The target is a nucleotidyltransferase family protein from Actinomycetota, possibly a single domain of it.

Target sequence: MSDCRAVRLAALLRAGGARFEVVGGTARHLAGDPRVPRDLDVAVRPDDVEALAVALGGVGAVLDPARARRLRVLRVDTAYGPLDVFVGAA

Starting nanobody, numbered sequentially like the target: EVQLVESGGGQVETGGSLRLSCQASGSISRISIVAWFRQRPGKEREFVATIRMSDGRTTYGSSVKGRFTISRDNAKSTVYLQMNSLKPEDTAVYYCYALLGGSNSWGQGTQVTVSS

In silico complex, binder last:
Amino acid sequence: MSDCRAVRLAALLRAGGARFEVVGGTARHLAGDPRVPRDLDVAVRPDDVEALAVALGGVGAVLDPARARRLRVLRVDTAYGPLDVFVGAA
Amino acid sequence: EVQLVESGGGQVETGGSLRLSCQASGSISRISIVAWFRQRPGKEREFVATIRMSDGRTTYGSSVKGRFTISRDNAKSTVYLQMNSLKPEDTAVYYCYALLGGSNSWGQGTQVTVSS
């Protein structure tokens, strides 16, 4: 049983082929903080942005890789809650 | 706009092989990634493989790595999924997917059935 939509979204994205680090509130929750996050925050390398976009396609969401690289920080709404994407240095 | 048509599905025994094809038409020069997904009975759709069109880089789902190979023939506007050492767990509807900047396209799917 998982009542945390952010944790479920992370699992779906990893099953969809994405490579990323969970950060922020979800990372603190996985480390034992009892507060349940509503958002999933991920850090992703520039070379991994396309894989994230494909995984998001698998859950019905769209991410433009060029826009993500240009903005470096963006939000994508999904049926499993918001995703905040932080695109790091290569 | 891009249309995707999958073919090559069918029934095969455990240990067998199949090759799926995904033919693209329309504004195909805008495609940045082609991927295969599958939906097994009673399961959510899952990632199988990707190929990045700019440089041919591929990635694979852990359950298929070493058994499946994604490849392309740009002259035919076609991406292939070679599936070897098939298992009953590979039984699914296989979908072709194309990412085009801020939009995407899905094929209608092709059934693969692996019998014991």

Every structure and binding effect described here is predicted by computation rather than measured.

The first variant, G101->D/G102->A, is predicted to bind more weakly than the starting nanobody. Both CDR3 glycines lie lightly against the target, G101 near L63, D64 and P65, and G102 near V62 and D64. After substitution the binder cannot be placed reliably. The loop may need glycine's flexibility, or the new aspartate may be repelled by target D64. The starting design remains the parent sequence.

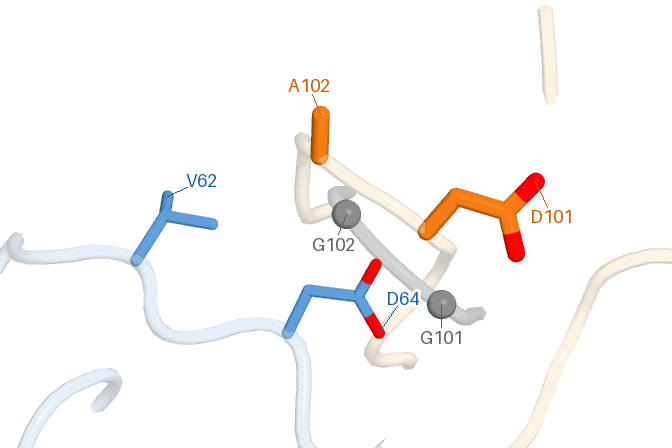
G101->D/G102->A beside target V62 and D64, with old side chains in gray, new ones in orange and target residues in blue. Each close-up shows one of several predicted models, with close polar atoms joined by dashes; some don't hold up in repeat predictions, and the text doesn't count them.

With R52->V/G102->N, predicted affinity is higher, and both substitutions enter the parent sequence. In CDR2, R52 forms a salt bridge with target E50 but also sits near the like-charged target R69. Valine keeps contact with E50, while binder R57 takes over the salt bridge and the proximity to R69. N102 grazes target V62, D64 and R67. R57 may be the better-placed partner for E50, although the two substitutions are not tested separately.

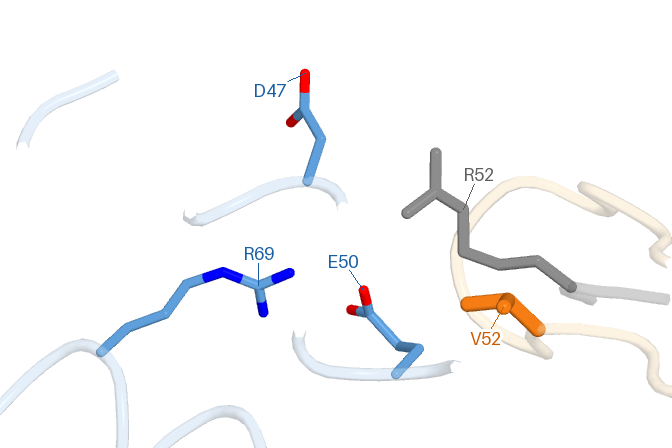
R52->V near target D47, E50 and R69.

R57->H/G101->S/S103->N brings a large predicted loss and is discarded. Besides its salt bridge, binder R57 donates a hydrogen bond to the backbone of target D47, and the shorter, mostly neutral histidine is unlikely to replace either interaction. Binder G101 and S103 only brush the target around V62. The variant has no dependable binding geometry, so the loss cannot be traced to one position.

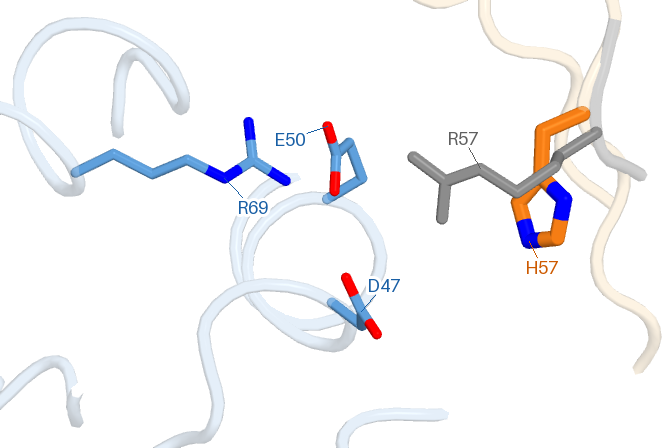
R57->H near target D47, E50 and R69.

V52->F/R57->F is predicted to bind far worse, again with an uncertain placement, and is not kept. Two aromatic rings replace the valine resting on target E50 and the arginine that pairs with it. Losing the positive charge near target R69 evidently does not compensate, perhaps because phenylalanine offers neither a salt bridge nor a side-chain hydrogen bond.

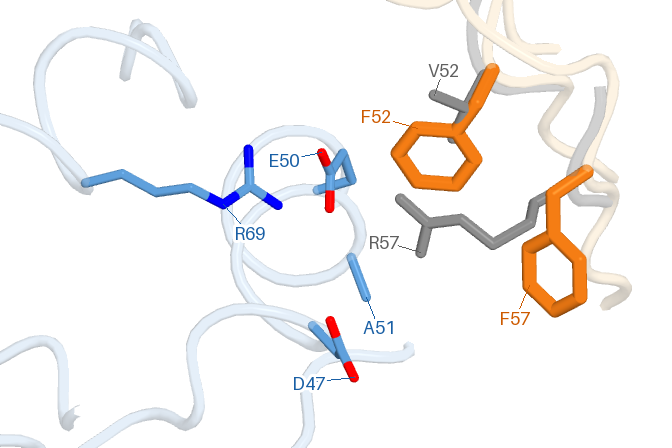
R57->F/V52->F laid onto the parent's pose, with target D47, E50, A51 and R69.

T50->S/N104->D yields a predicted gain and becomes the parent sequence. Serine at CDR2 position 50 retains threonine's contact with target V54 with one methyl group fewer. In CDR3, N104 only skims target A61 and V62, whereas D104 sits firmly against V62. Either the extra room beside V54 or the closer loop contact could account for the gain.

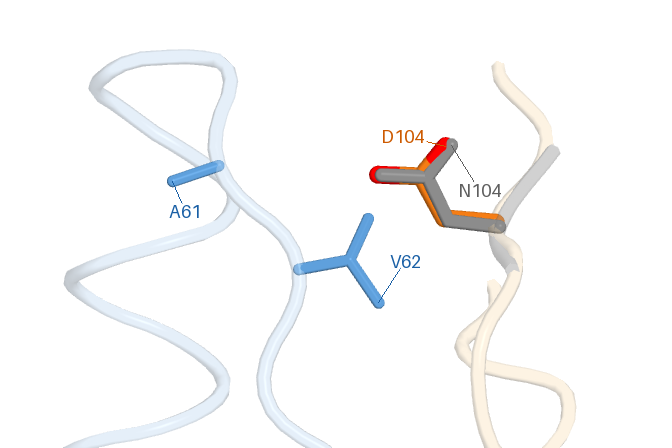
N104->D beside target A61 and V62.

Predicted affinity is much lower for A35->L/S50->R, which is rejected. Binder A35, in CDR1, lightly touches target V54, and binder S50 rests against the same residue. Both replacements are considerably larger, and no reliable complex emerges. The likely explanation is crowding, since V54 projects from a helix into a space already lined by binder I33, F37 and F47.

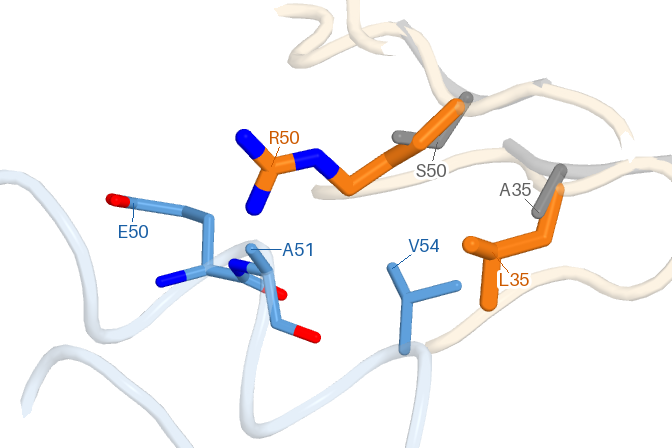
S50->R/A35->L laid onto the parent's pose, with target E50, A51 and V54.

Y97->H/L99->M scores far below the parent sequence in the predictions and is dropped. In CDR3, Y97 covers target G57, where the absence of a side chain lets a ring approach the helix closely, and L99 meets target P65. Histidine is smaller and more polar than tyrosine, and methionine is longer and more flexible than leucine. Either could disturb this nonpolar surface, but the variant's placement is too uncertain to say which.

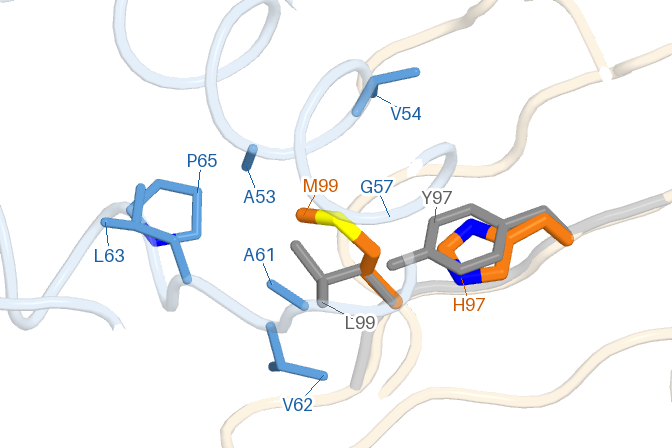
L99->M/Y97->H laid onto the parent's pose, with target A53, V54, G57, A61, V62, L63 and P65.

A large predicted loss also follows L99->M/G101->L, leaving the parent sequence unchanged. The leucine against target P65 is replaced, and a bulky side chain appears where glycine skirts target V62, L63 and D64. The complex is again poorly defined. Each substitution of binder G101 has accompanied a loss, as has each methionine at 99, so both are suspect, though neither is isolated.

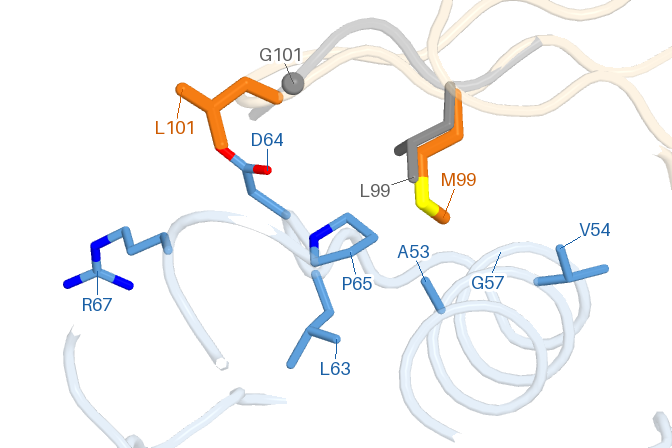
L99->M/G101->L laid onto the parent's pose, with target A53, V54, G57, L63, D64, P65 and R67.

I28->T/I33->V/D104->N is predicted to bind more tightly, and all three substitutions are carried forward. CDR1 position 28 has no stable target contact before or after, and the restored N104 returns to a light touch on target A61 and V62. V33 keeps isoleucine's contacts with target E50 and V54. Meanwhile, binder A35 settles against V54 and binder R57 against target D47, suggesting that the shorter side chain at 33 lets the surfaces approach more closely.

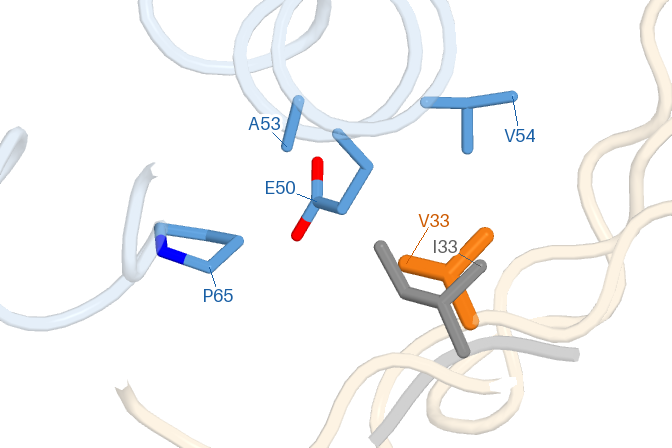
I33->V among target E50, A53, V54 and P65.

A35->V/S50->T is predicted to bind much more weakly and is set aside. Both binder positions now lie directly against target V54, and both substitutions add bulk close to the backbone. The variant cannot be positioned with confidence. As with leucine at 35, crowding is plausible, although position 50 changes too in both cases.

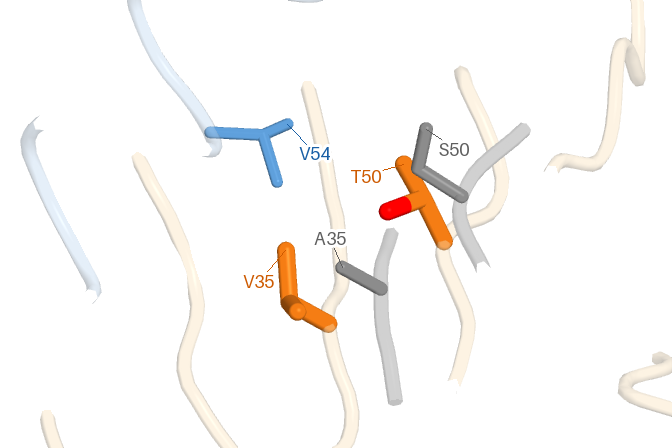
A35->V/S50->T beside target V54.

For V34->T/S50->T/Y97->F, predicted affinity falls sharply, and the parent sequence stands. Binder position 34 makes no lasting target contact in either form. T50 touches target V54 less firmly than serine does, while F97 keeps target G57 and adds V54. These modest changes do not explain so large a loss, though a polar residue at 34 might unsettle the nanobody's own core.

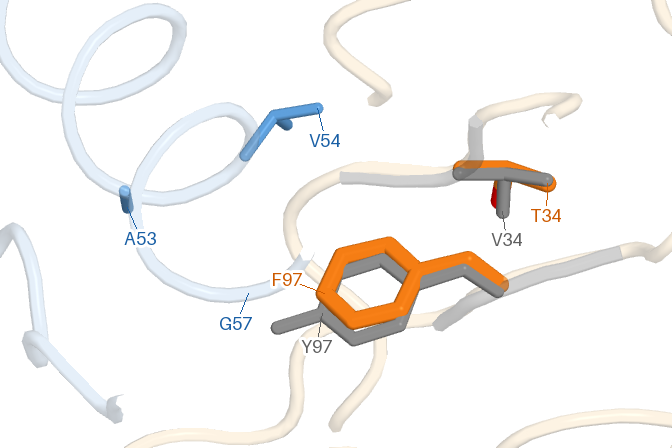
Y97->F/V34->T with target A53, V54 and G57.

V33->I/N102->G restores two starting residues and is predicted to bind worse, so it is not adopted. I33 still meets target E50 and V54, and G102 grazes target V62 and D64 just as asparagine does. However, the close contacts of binder A35 with V54 and of binder R57 with target D47 disappear. They arrived with V33 and leave with it, supporting the inference that isoleucine holds the surfaces slightly apart.

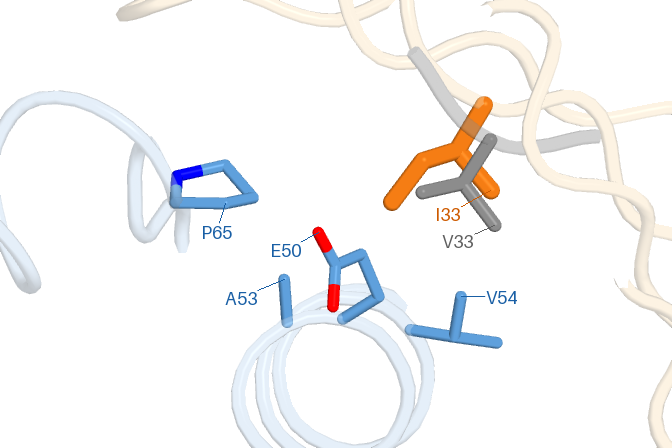
V33->I among target E50, A53, V54 and P65.

S50->T/M53->K/L99->V leaves predicted affinity about the same and does not replace the parent sequence. T50 again loosens the contact with target V54, and CDR2 position 53 has no persistent target contact as methionine or lysine. V99 retains target P65 and also reaches target A53. Opposing effects may cancel, but threonine at 50 is evidently tolerable in some combinations.

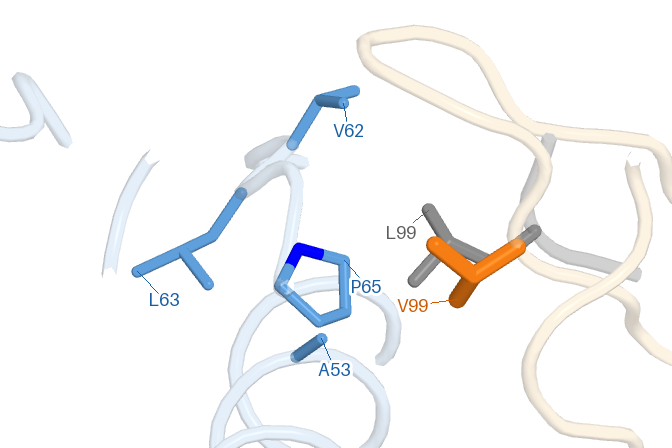
L99->V near target A53, V62, L63 and P65.

S32->G/R57->G produces a large predicted loss and is discarded. Binder S32, in CDR1, only brushes target P65, whereas R57 supplies the salt bridge to target E50 and both lies against and hydrogen-bonds to target D47. Glycine cannot provide these side-chain interactions, and the binding geometry becomes uncertain. Removal of the arginine is the more probable cause.

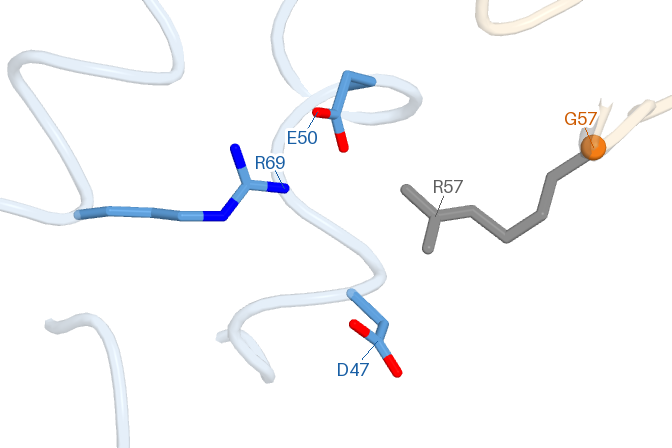
R57->G laid onto the parent's pose, with target D47, E50 and R69.

L99->V/N102->H is predicted to bind about as well as the parent sequence, which is retained. V99 once more adds target A53 to its contact with P65, and H102 reproduces asparagine's glancing contacts with target V62 and D64. The added contact brings no clear benefit in this pairing, and binder position 102 appears fairly permissive.

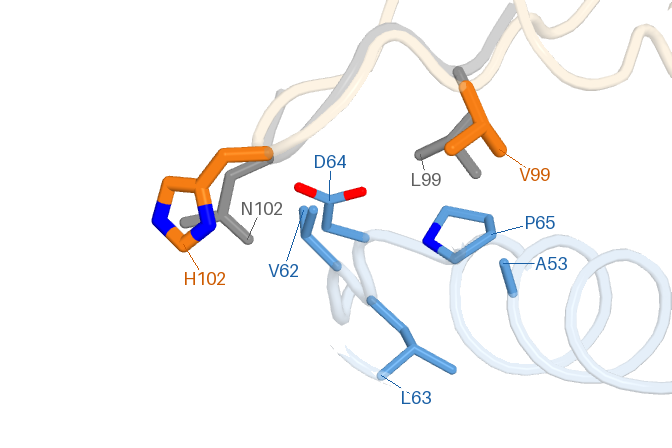
L99->V/N102->H with target A53, V62, L63, D64 and P65.

Y97->F/L99->V is predicted to bind better and becomes the parent sequence. F97, lacking tyrosine's hydroxyl, lies against target V54 as well as G57, and V99 spans target A53 and P65. Binder N104 also gains a hydrogen bond to the backbone of target A61. Neither substitution has accompanied a gain in other combinations, so the two trimmed side chains may work together to seat CDR3 on this nonpolar patch.

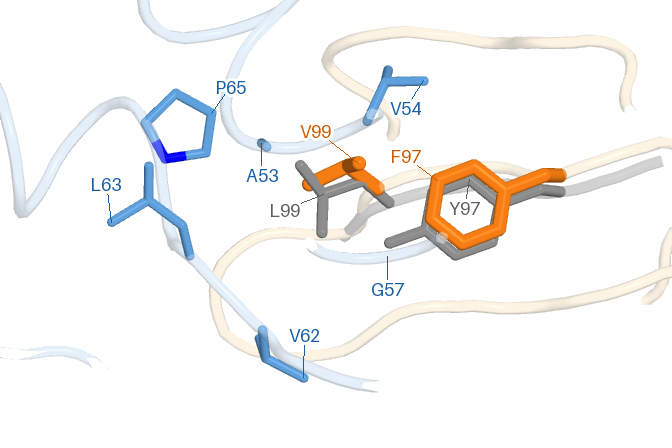
L99->V/Y97->F with target A53, V54, G57, V62, L63 and P65.

With S32->T/V33->D/S50->T, predicted affinity is far lower, and the variant is rejected. The binder adopts a different pose. D33 abandons target E50 and V54 for a salt bridge with target R8 and a hydrogen bond to target Y80. T32 shifts from the edge of target E50 and P65 to R8, and T50 leaves V54 to graze target L12 and Y80. A carboxylate probably fits poorly between acidic E50 and nonpolar V54, and the new polar contacts do not make up the difference.

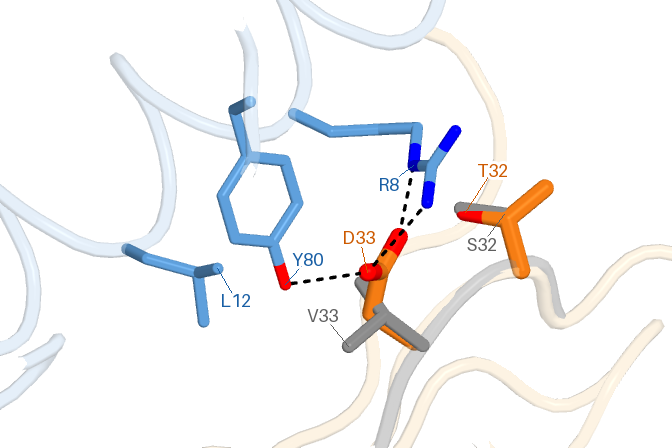
V33->D/S32->T with target R8, L12 and Y80, the parent binder laid onto the new pose.

S50->K/R57->Y/F97->M is predicted to bind far more weakly and is not carried forward. K50 keeps target V54 and adds A51, M97 preserves the contacts with target V54 and G57, and binder W106 gains target G58. However, Y57 makes no stable contact, so arginine's interactions with target D47 and E50 are lost, and binder T59 leaves target G17. The added contacts apparently cannot replace that polar anchor.

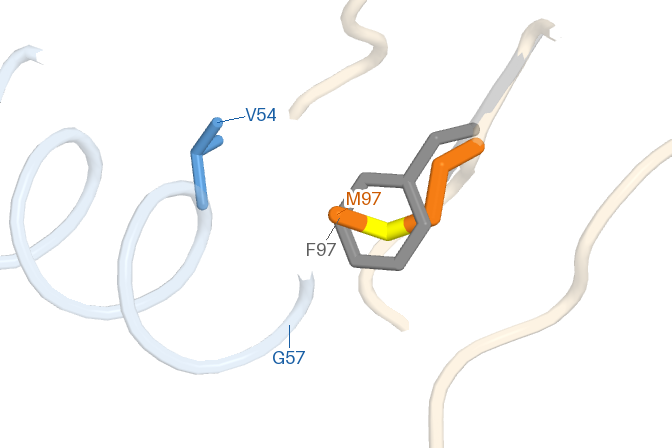
F97->M beside target V54 and G57.

The best design overall is therefore the parent sequence produced by Y97->F/L99->V. It differs from the start by I28->T/I33->V/T50->S/R52->V/Y97->F/L99->V/G102->N and is predicted to bind far better, with a confidently modelled interface.

Final nanobody: EVQLVESGGGQVETGGSLRLSCQASGSTSRISVVAWFRQRPGKEREFVASIVMSDGRTTYGSSVKGRFTISRDNAKSTVYLQMNSLKPEDTAVYYCFAVLGNSNSWGQGTQVTVSS

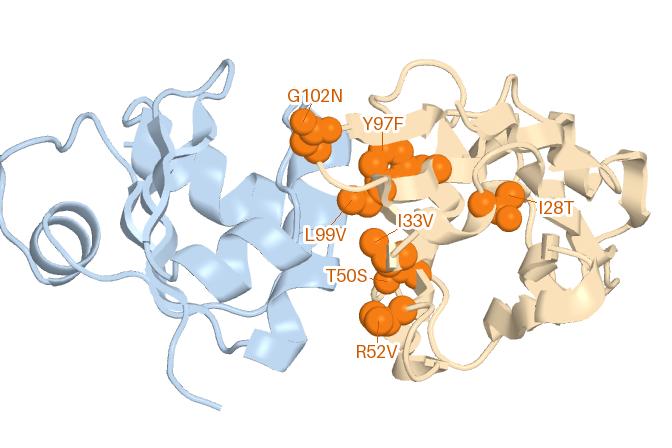
The whole final complex, with the target in pale blue, the binder in pale orange and side chains that differ from the start as orange spheres.

The predictions favor a close, mostly nonpolar fit around target V54, with compact binder residues V33, A35 and S50 beside the framework rings F37 and F47. These rings also cover target glycines, F37 on G58 and F47 on G16 and G17, with binder T59 adding to the G17 contact. In CDR3, the favored pairing is phenylalanine at 97, over target V54 and G57, and valine at 99, against target A53 and P65, with N104 bonding to the backbone of target A61. Next to the small binder V52, arginine at 57 appears to anchor the polar edge through target E50 and D47, despite nearby target R69.

Every variant that replaces binder R57 or G101, enlarges A35 or puts methionine at 99 is predicted to bind worse, as are those with a negative charge at 33 or a long basic residue at 50. Because these substitutions always come with others, they are patterns to avoid rather than proven individual causes.